The starting design is an 81-residue minibinder that lays two helices along a helical stretch of a transposase from Lactobacillales.

Target sequence: MSIRYSQDFKDSLVKLHQEGRSLKSLAEEFGPSKDSIAIWVKQATPIMIKGQSKTLKDVKQLEKRLAILEEENEILSRIA

Starting design: SLPMLLAILRAMERGMRQIAQLQRQLRRAIARLEKSDSPEAKATLRYERALQAHFNRAQRKMERIYARVARMAERARRRMQ

A model of the two together, with the target as the first chain:
């Protein structure tokens, strides 16, 4: 008989691993195999990276806009 | 000329308002990342805090230049009496 795990349970173990718990430690405490937990962590990683990539893209745009404003200010300073 | 210096001051005021708007957006981005403890979030947070320091330096520089141009405009005004 295979054991089925809810998505909420899987997400909790992924979160604990991301916070520093080893896969071995989680398997020993909670029951799923180390390999199962590793799969769930791998499946969650692209979503996390994609979210961070969007946020970083937005912040890099702010840096570019700052550079434009600094250039404009330098021109104004020289004209004065 | 006084008209040119006044126009420059108005343009600088617009730029400083835009920087303040960008700083608010950056503060929100930083706040979102402060809730995470992952190595990737920490590396991104270090970059974003360094950028925040850059914004602060740019703002202070713009304020200094603005004050200088404002003094030039005041001197030009007094000479035209």
């Amino acid at each position: 008989m295979s054991i089925r795990y809810s998505q909420d349970f899987k997400d909790s173990l992924v979160k604990l691993h991301q916070e520093g718990r080893s896969l071995k430690s989680l398997a020993e405490e909670f029951g799923p195999s180390k390999d199962s937990i590793a799969i769930w962590v791998k499946q969650a990683t692209p979503i996390m990276i994609k979210g961070q990539s969007k946020t970083l893209k937005d912040v890099k745009q702010l840096e570019k806009r700052l550079a434009i404003l600094e250039e404009e200010n330098e021109i104004l300073s020289r004209i004065a | 000329s006084l008209p040119m210096l006044l126009a420059i001051l108005r343009a600088m005021e617009r730029g400083m308002r835009q920087i303040a708007q960008l700083q608010r957006q950056l503060r929100r981005a930083i706040a979102r990342l402060e809730k995470s403890d992952s190595p990737e979030a920490k590396a991104t947070l270090r970059y974003e805090r360094a950028l925040q320091a850059h914004f602060n330096r740019a703002q202070r520089k713009m304020e200094r230049i603005y004050a200088r141009v404002a003094r030039m405009a005041e001197r030009a005004r007094r000479r035209m009496q």

The binder's first helix covers a hydrophobic stripe that includes target V59, L62, L66, L69 and L76. Its second helix shares that stripe and also meets the acidic target residues E63, E70 and E74. All structures and binding effects here are computed estimates, untested by experiment. Each step edits the parent, meaning the best design so far.

Should E40H be considered a gain-of-binding variant?

No, predicted binding is about neutral, and the parent stays. Binder E40, on the second helix, only grazes target Q52, whereas histidine rests against target I49. Exchanging these peripheral contacts appears to matter little.

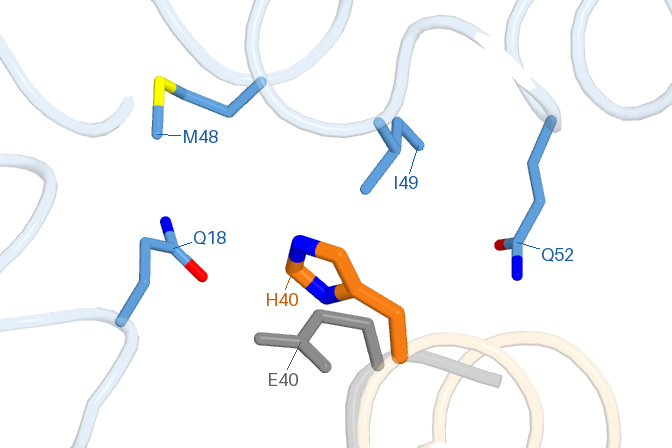
E40H with target Q18, M48, I49 and Q52, showing the old side chain in gray, the new in orange and target residues in blue. These views use one predicted model apiece and draw its polar contacts as dashes; the discussion ignores those that don't recur across predictions.

Does binding get worse or better with Q18S+Y47W?

Much worse, by prediction. In the parent, binder Q18 lies against target L69, while Y47 contacts target L56 and K60 and hydrogen-bonds to E63. The variant cannot be placed reliably. Serine shortens the reach and tryptophan lacks tyrosine's hydroxyl, so either edit could be responsible.

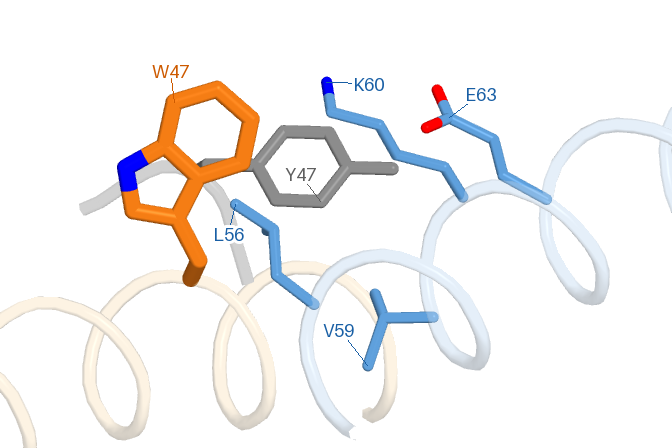
Y47W with target L56, V59, K60 and E63.

Does L51R+A58T bind more tightly or more loosely than the parent?

More loosely, the modeling suggests. Binder L51 and A58, on the second helix, sit against target E63 and E70 respectively. Arginine might seem a good partner for glutamate, but no dependable arrangement emerges. Lost leucine packing or crowding by the branched threonine could explain this.

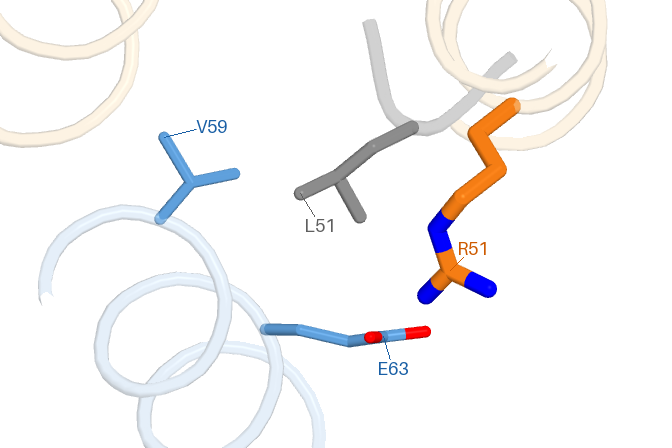
L51R with target V59 and E63.

What should F55L do to complex formation?

Complex formation is predicted to be strongly disfavored. Binder F55 covers target L62 and L66 in the middle of the stripe, and the variant's placement is uncertain. Leucine is also hydrophobic, so its shorter, branched shape may be the difficulty.

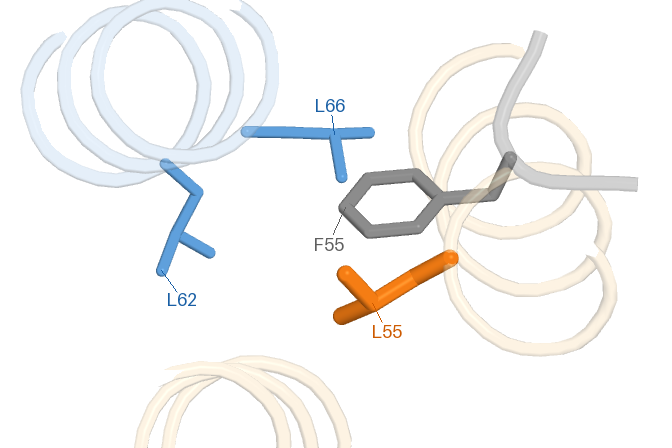
F55L with target L62 and L66.

Is I8M an improvement or a regression over the parent?

A large predicted regression. Binder I8, early in the first helix, nestles among target L76, I79 and A80. Methionine yields no trustworthy complex, perhaps because a flexible chain holds this end less well than compact isoleucine.

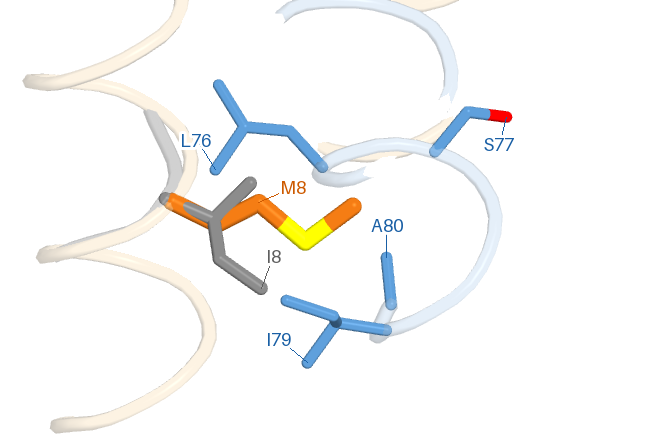
I8M with target L76, S77, I79 and A80.

Does Q18W+V69I weaken or strengthen the association?

It is expected to weaken it. Binder Q18 meets target L69, and binder V69 meets target A80. Both edits add bulk where room may be limited, but the new contacts are unresolved and neither edit can be singled out.

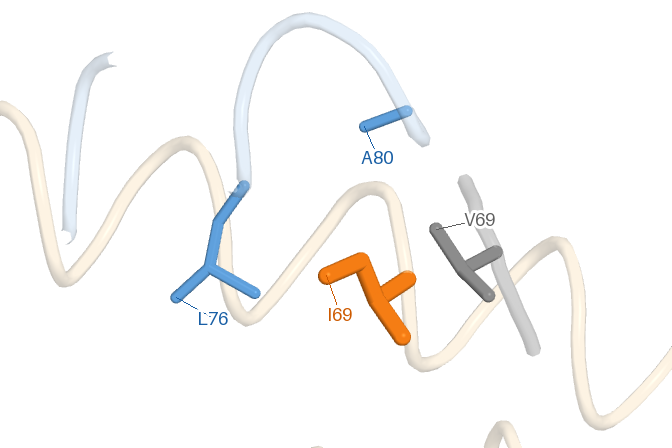
V69I with target L76 and A80.

Should E48W count as a gain-of-binding variant?

No, it is predicted to lose binding. Binder E48, on the second helix, lies against target V59. A hydrophobic replacement looks reasonable beside valine, yet the variant finds no convincing fit. The indole ring may simply be too large.

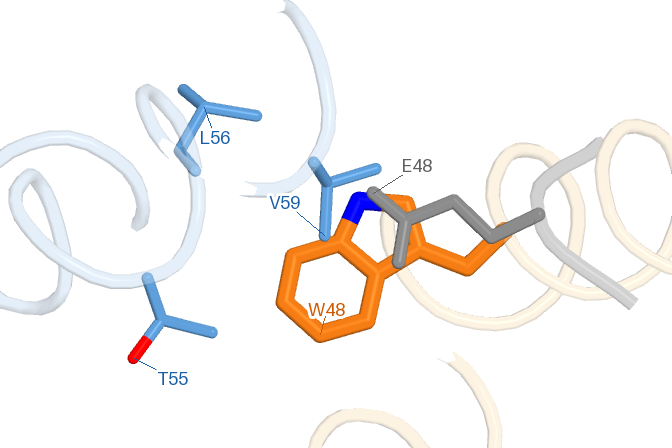
E48W with target T55, L56 and V59.

Can you tell me whether binding gets worse or better with H54M?

Far worse, according to the prediction. Binder H54 both touches target L66 and hydrogen-bonds to E70. Methionine keeps nonpolar surface but cannot donate that bond, a plausible cause, although its own contacts remain uncertain.

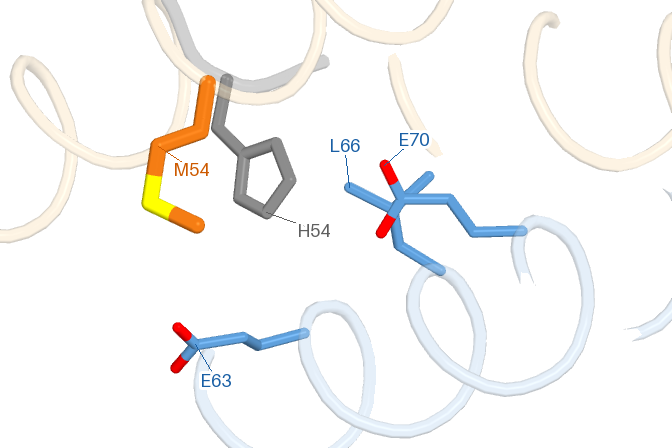
H54M with target E63, L66 and E70.

Would E40A+A58F hold the target more tightly or more loosely than the parent?

More loosely, as modeled, and without a clear binding position. Binder E40 has little contact with target Q52 to lose, while A58 sits directly against target E70. A phenyl ring could crowd that glutamate, though this step does not separate the edits.

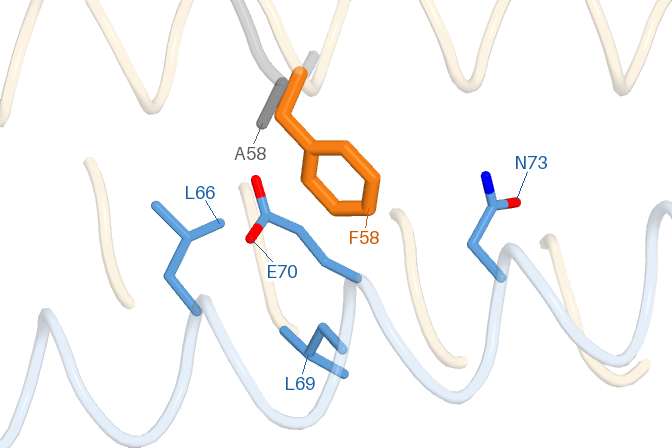
A58F with target L66, L69, E70 and N73.

How would E48Q affect complex formation?

Complex formation is predicted to be disfavored. Glutamine removes the binder's charge beside target V59 while remaining polar and about as long. Neutralizing the position is apparently not enough, and with no reliable structure, the contacts do not explain the decline.

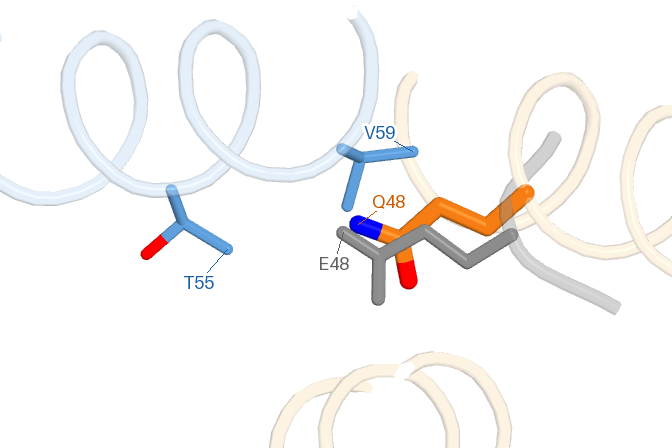
E48Q with target T55 and V59.

In terms of binding, is R32L+A58S an improvement or a regression?

A computed regression. Binder R32, on the first helix, only brushes target T55, and A58 adjoins target E70. The variant's geometry is unsettled. Removing a charge at the rim or putting a hydroxyl into a close contact might each carry a cost.

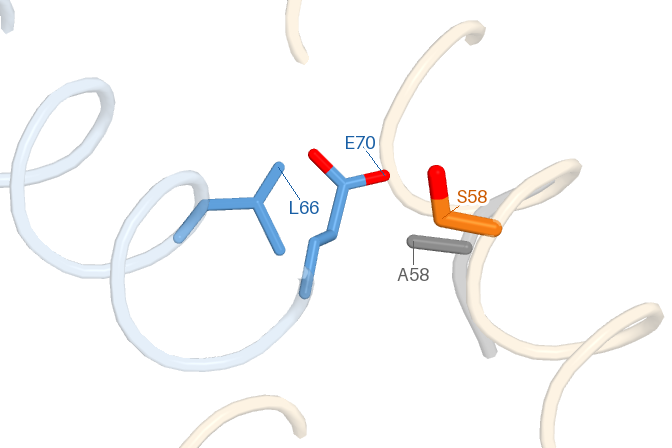
A58S with target L66 and E70.

Does I19L weaken or strengthen the association?

It strengthens it greatly in the prediction, and this variant becomes the parent. Binder I19, on the first helix, presses against target L66 and L69, whereas leucine only skims them, so the contacts do not explain the gain. Leucine generally favors helices more than isoleucine, and moving the branch away from the backbone may let neighboring residues settle better.

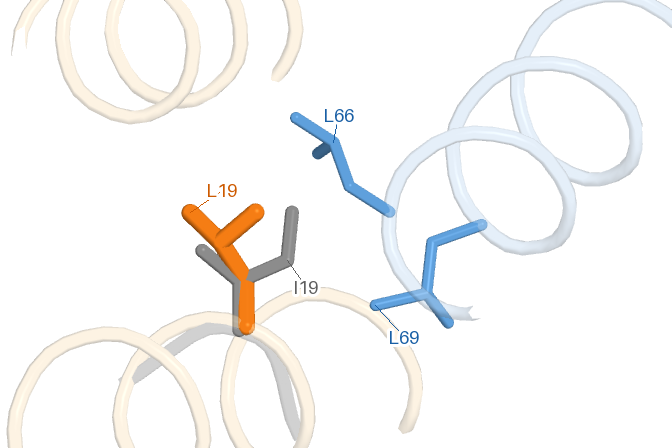
I19L with target L66 and L69.

Should K61L be considered a gain-of-binding variant?

No, predicted binding falls sharply. Binder K61 forms a salt bridge with target E74 in the starting design, though it makes only light contact in the parent. Leucine leaves the complex poorly defined, suggesting that positive charge near this acidic edge still matters.

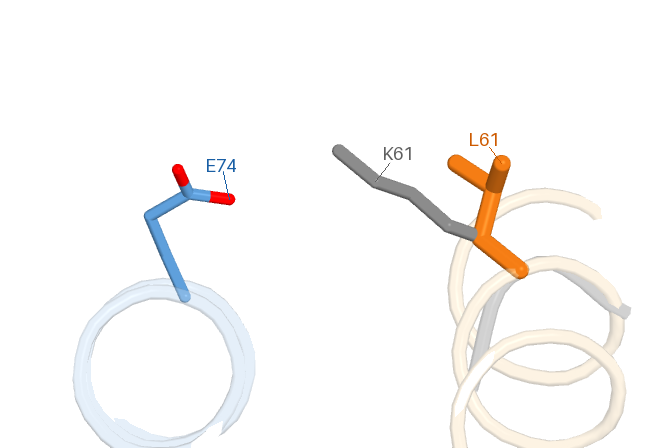
K61L with target E74.

Does binding get worse or better with A41Y+M62T?

Much worse is the prediction, with no credible placement. On the second helix, binder A41 scarcely reaches target Q52, while M62 spans target L69, E70 and N73. Threonine probably cannot cover that span, but the bulky tyrosine could also interfere.

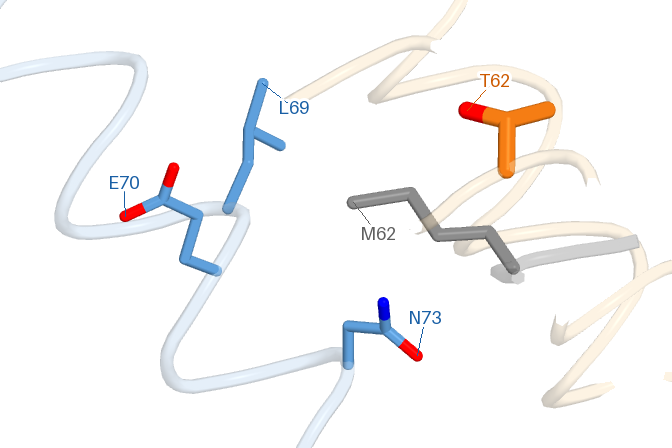
M62T with target L69, E70 and N73.

Could you tell me whether F55M binds more tightly or more loosely than the parent?

More tightly, by prediction, and the edit is carried forward with I19L. Binder F55 contacts target L62 and L66, while methionine keeps only L66. Nearby, binder L22 shifts from target L62 to L66. An unbranched, flexible chain may permit a repacking that neither phenylalanine nor leucine allows.

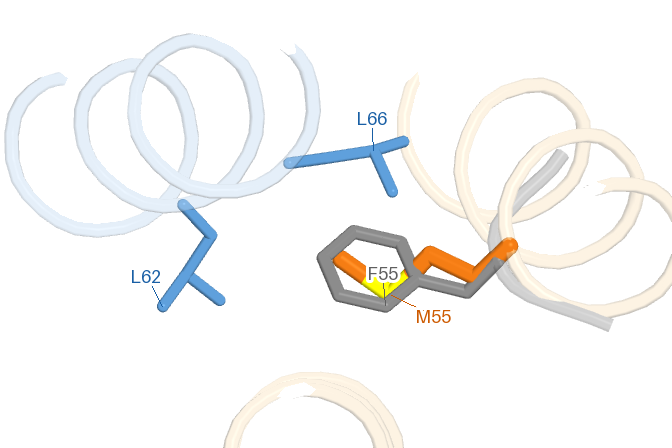
F55M with target L62 and L66.

What outcome does L51N have on complex formation?

Complex formation is predicted to be strongly disfavored. Binder L51 leans on target E63, and the asparagine variant has no well-defined fit. Together with the earlier step containing arginine, this suggests that the position needs nonpolar packing despite its charged neighbor.

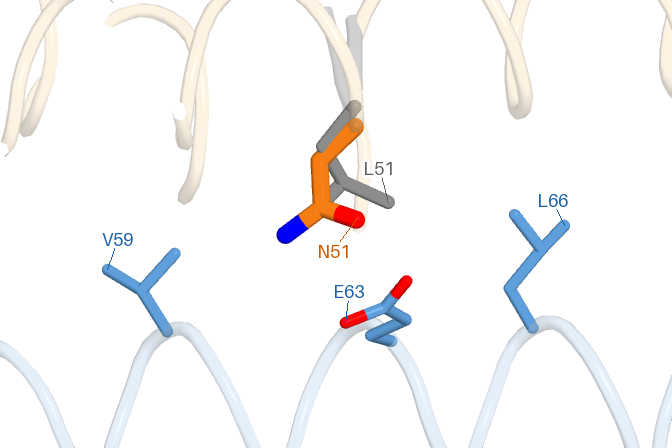
L51N with target V59, E63 and L66.

Is A29I+E48A an improvement or a regression over the parent?

A predicted improvement, and both edits are kept. On the first helix, binder A29 hardly reaches target V59, but isoleucine packs against it. On the second, alanine retains the V59 contact that E48 makes. Binder L33, T44 and L51 also gain contacts with target T55, L56 and L62 respectively. Enlarging one side while trimming the other may seat the valine more snugly, though neither edit is tested alone.

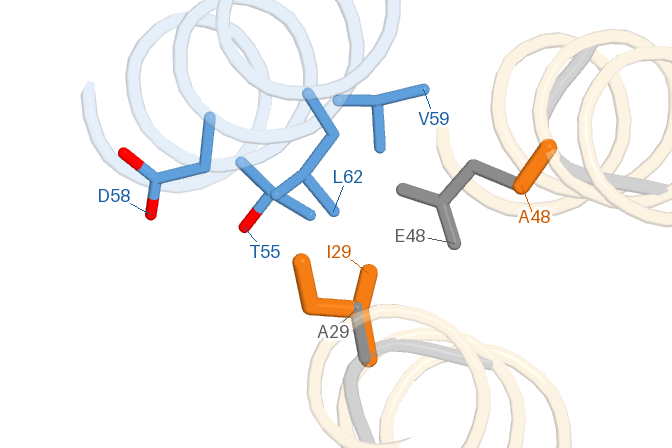
A29I+E48A with target T55, D58, V59 and L62.

The best design overall carries I19L+A29I+E48A+F55M. It ranks far above the start in predicted binding, and its interface is modeled with confidence.

Final design: SLPMLLAILRAMERGMRQLAQLQRQLRRIIARLEKSDSPEAKATLRYARALQAHMNRAQRKMERIYARVARMAERARRRMQ

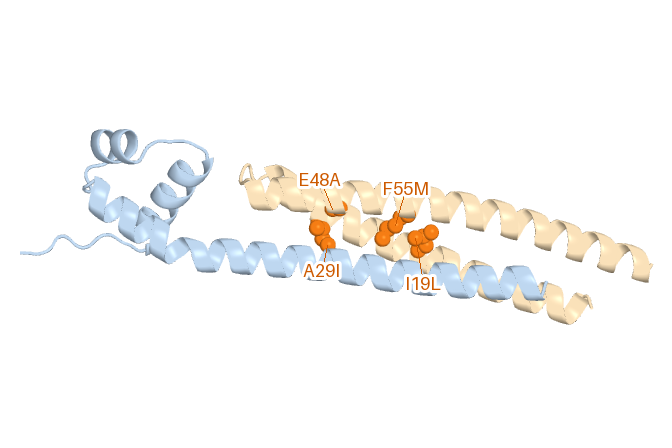
The whole final complex, with the target in pale blue, the binder in pale orange and side chains that differ from the start as orange spheres.

What does this target want from a binder?

The predictions favor well-fitted hydrophobic cover along the target helix. That means binder I8 against target L76, I79 and A80, binder L22 and M55 around target L66, binder L26 and L51 at target L62, and the long binder M62 across target L69, E70 and N73. Around target V59, they favor binder I29 paired with a small A48. Shape counts even among similar side chains: leucine is preferred to isoleucine at binder position 19, isoleucine to methionine at 8, and methionine to phenylalanine or leucine at 55.

Along the acidic edge, the predictions favor polar partners, with binder Y47 and H54 hydrogen-bonding to target E63 and E70, and binder K61 pairing with target E74. They argue against nonpolar replacements at binder positions 54 and 61, a polar residue at 51, and tryptophan or glutamine at 48. Enlarging binder A58 or replacing Q18, Y47 or M62 also looks unfavorable, although that evidence comes only from paired edits.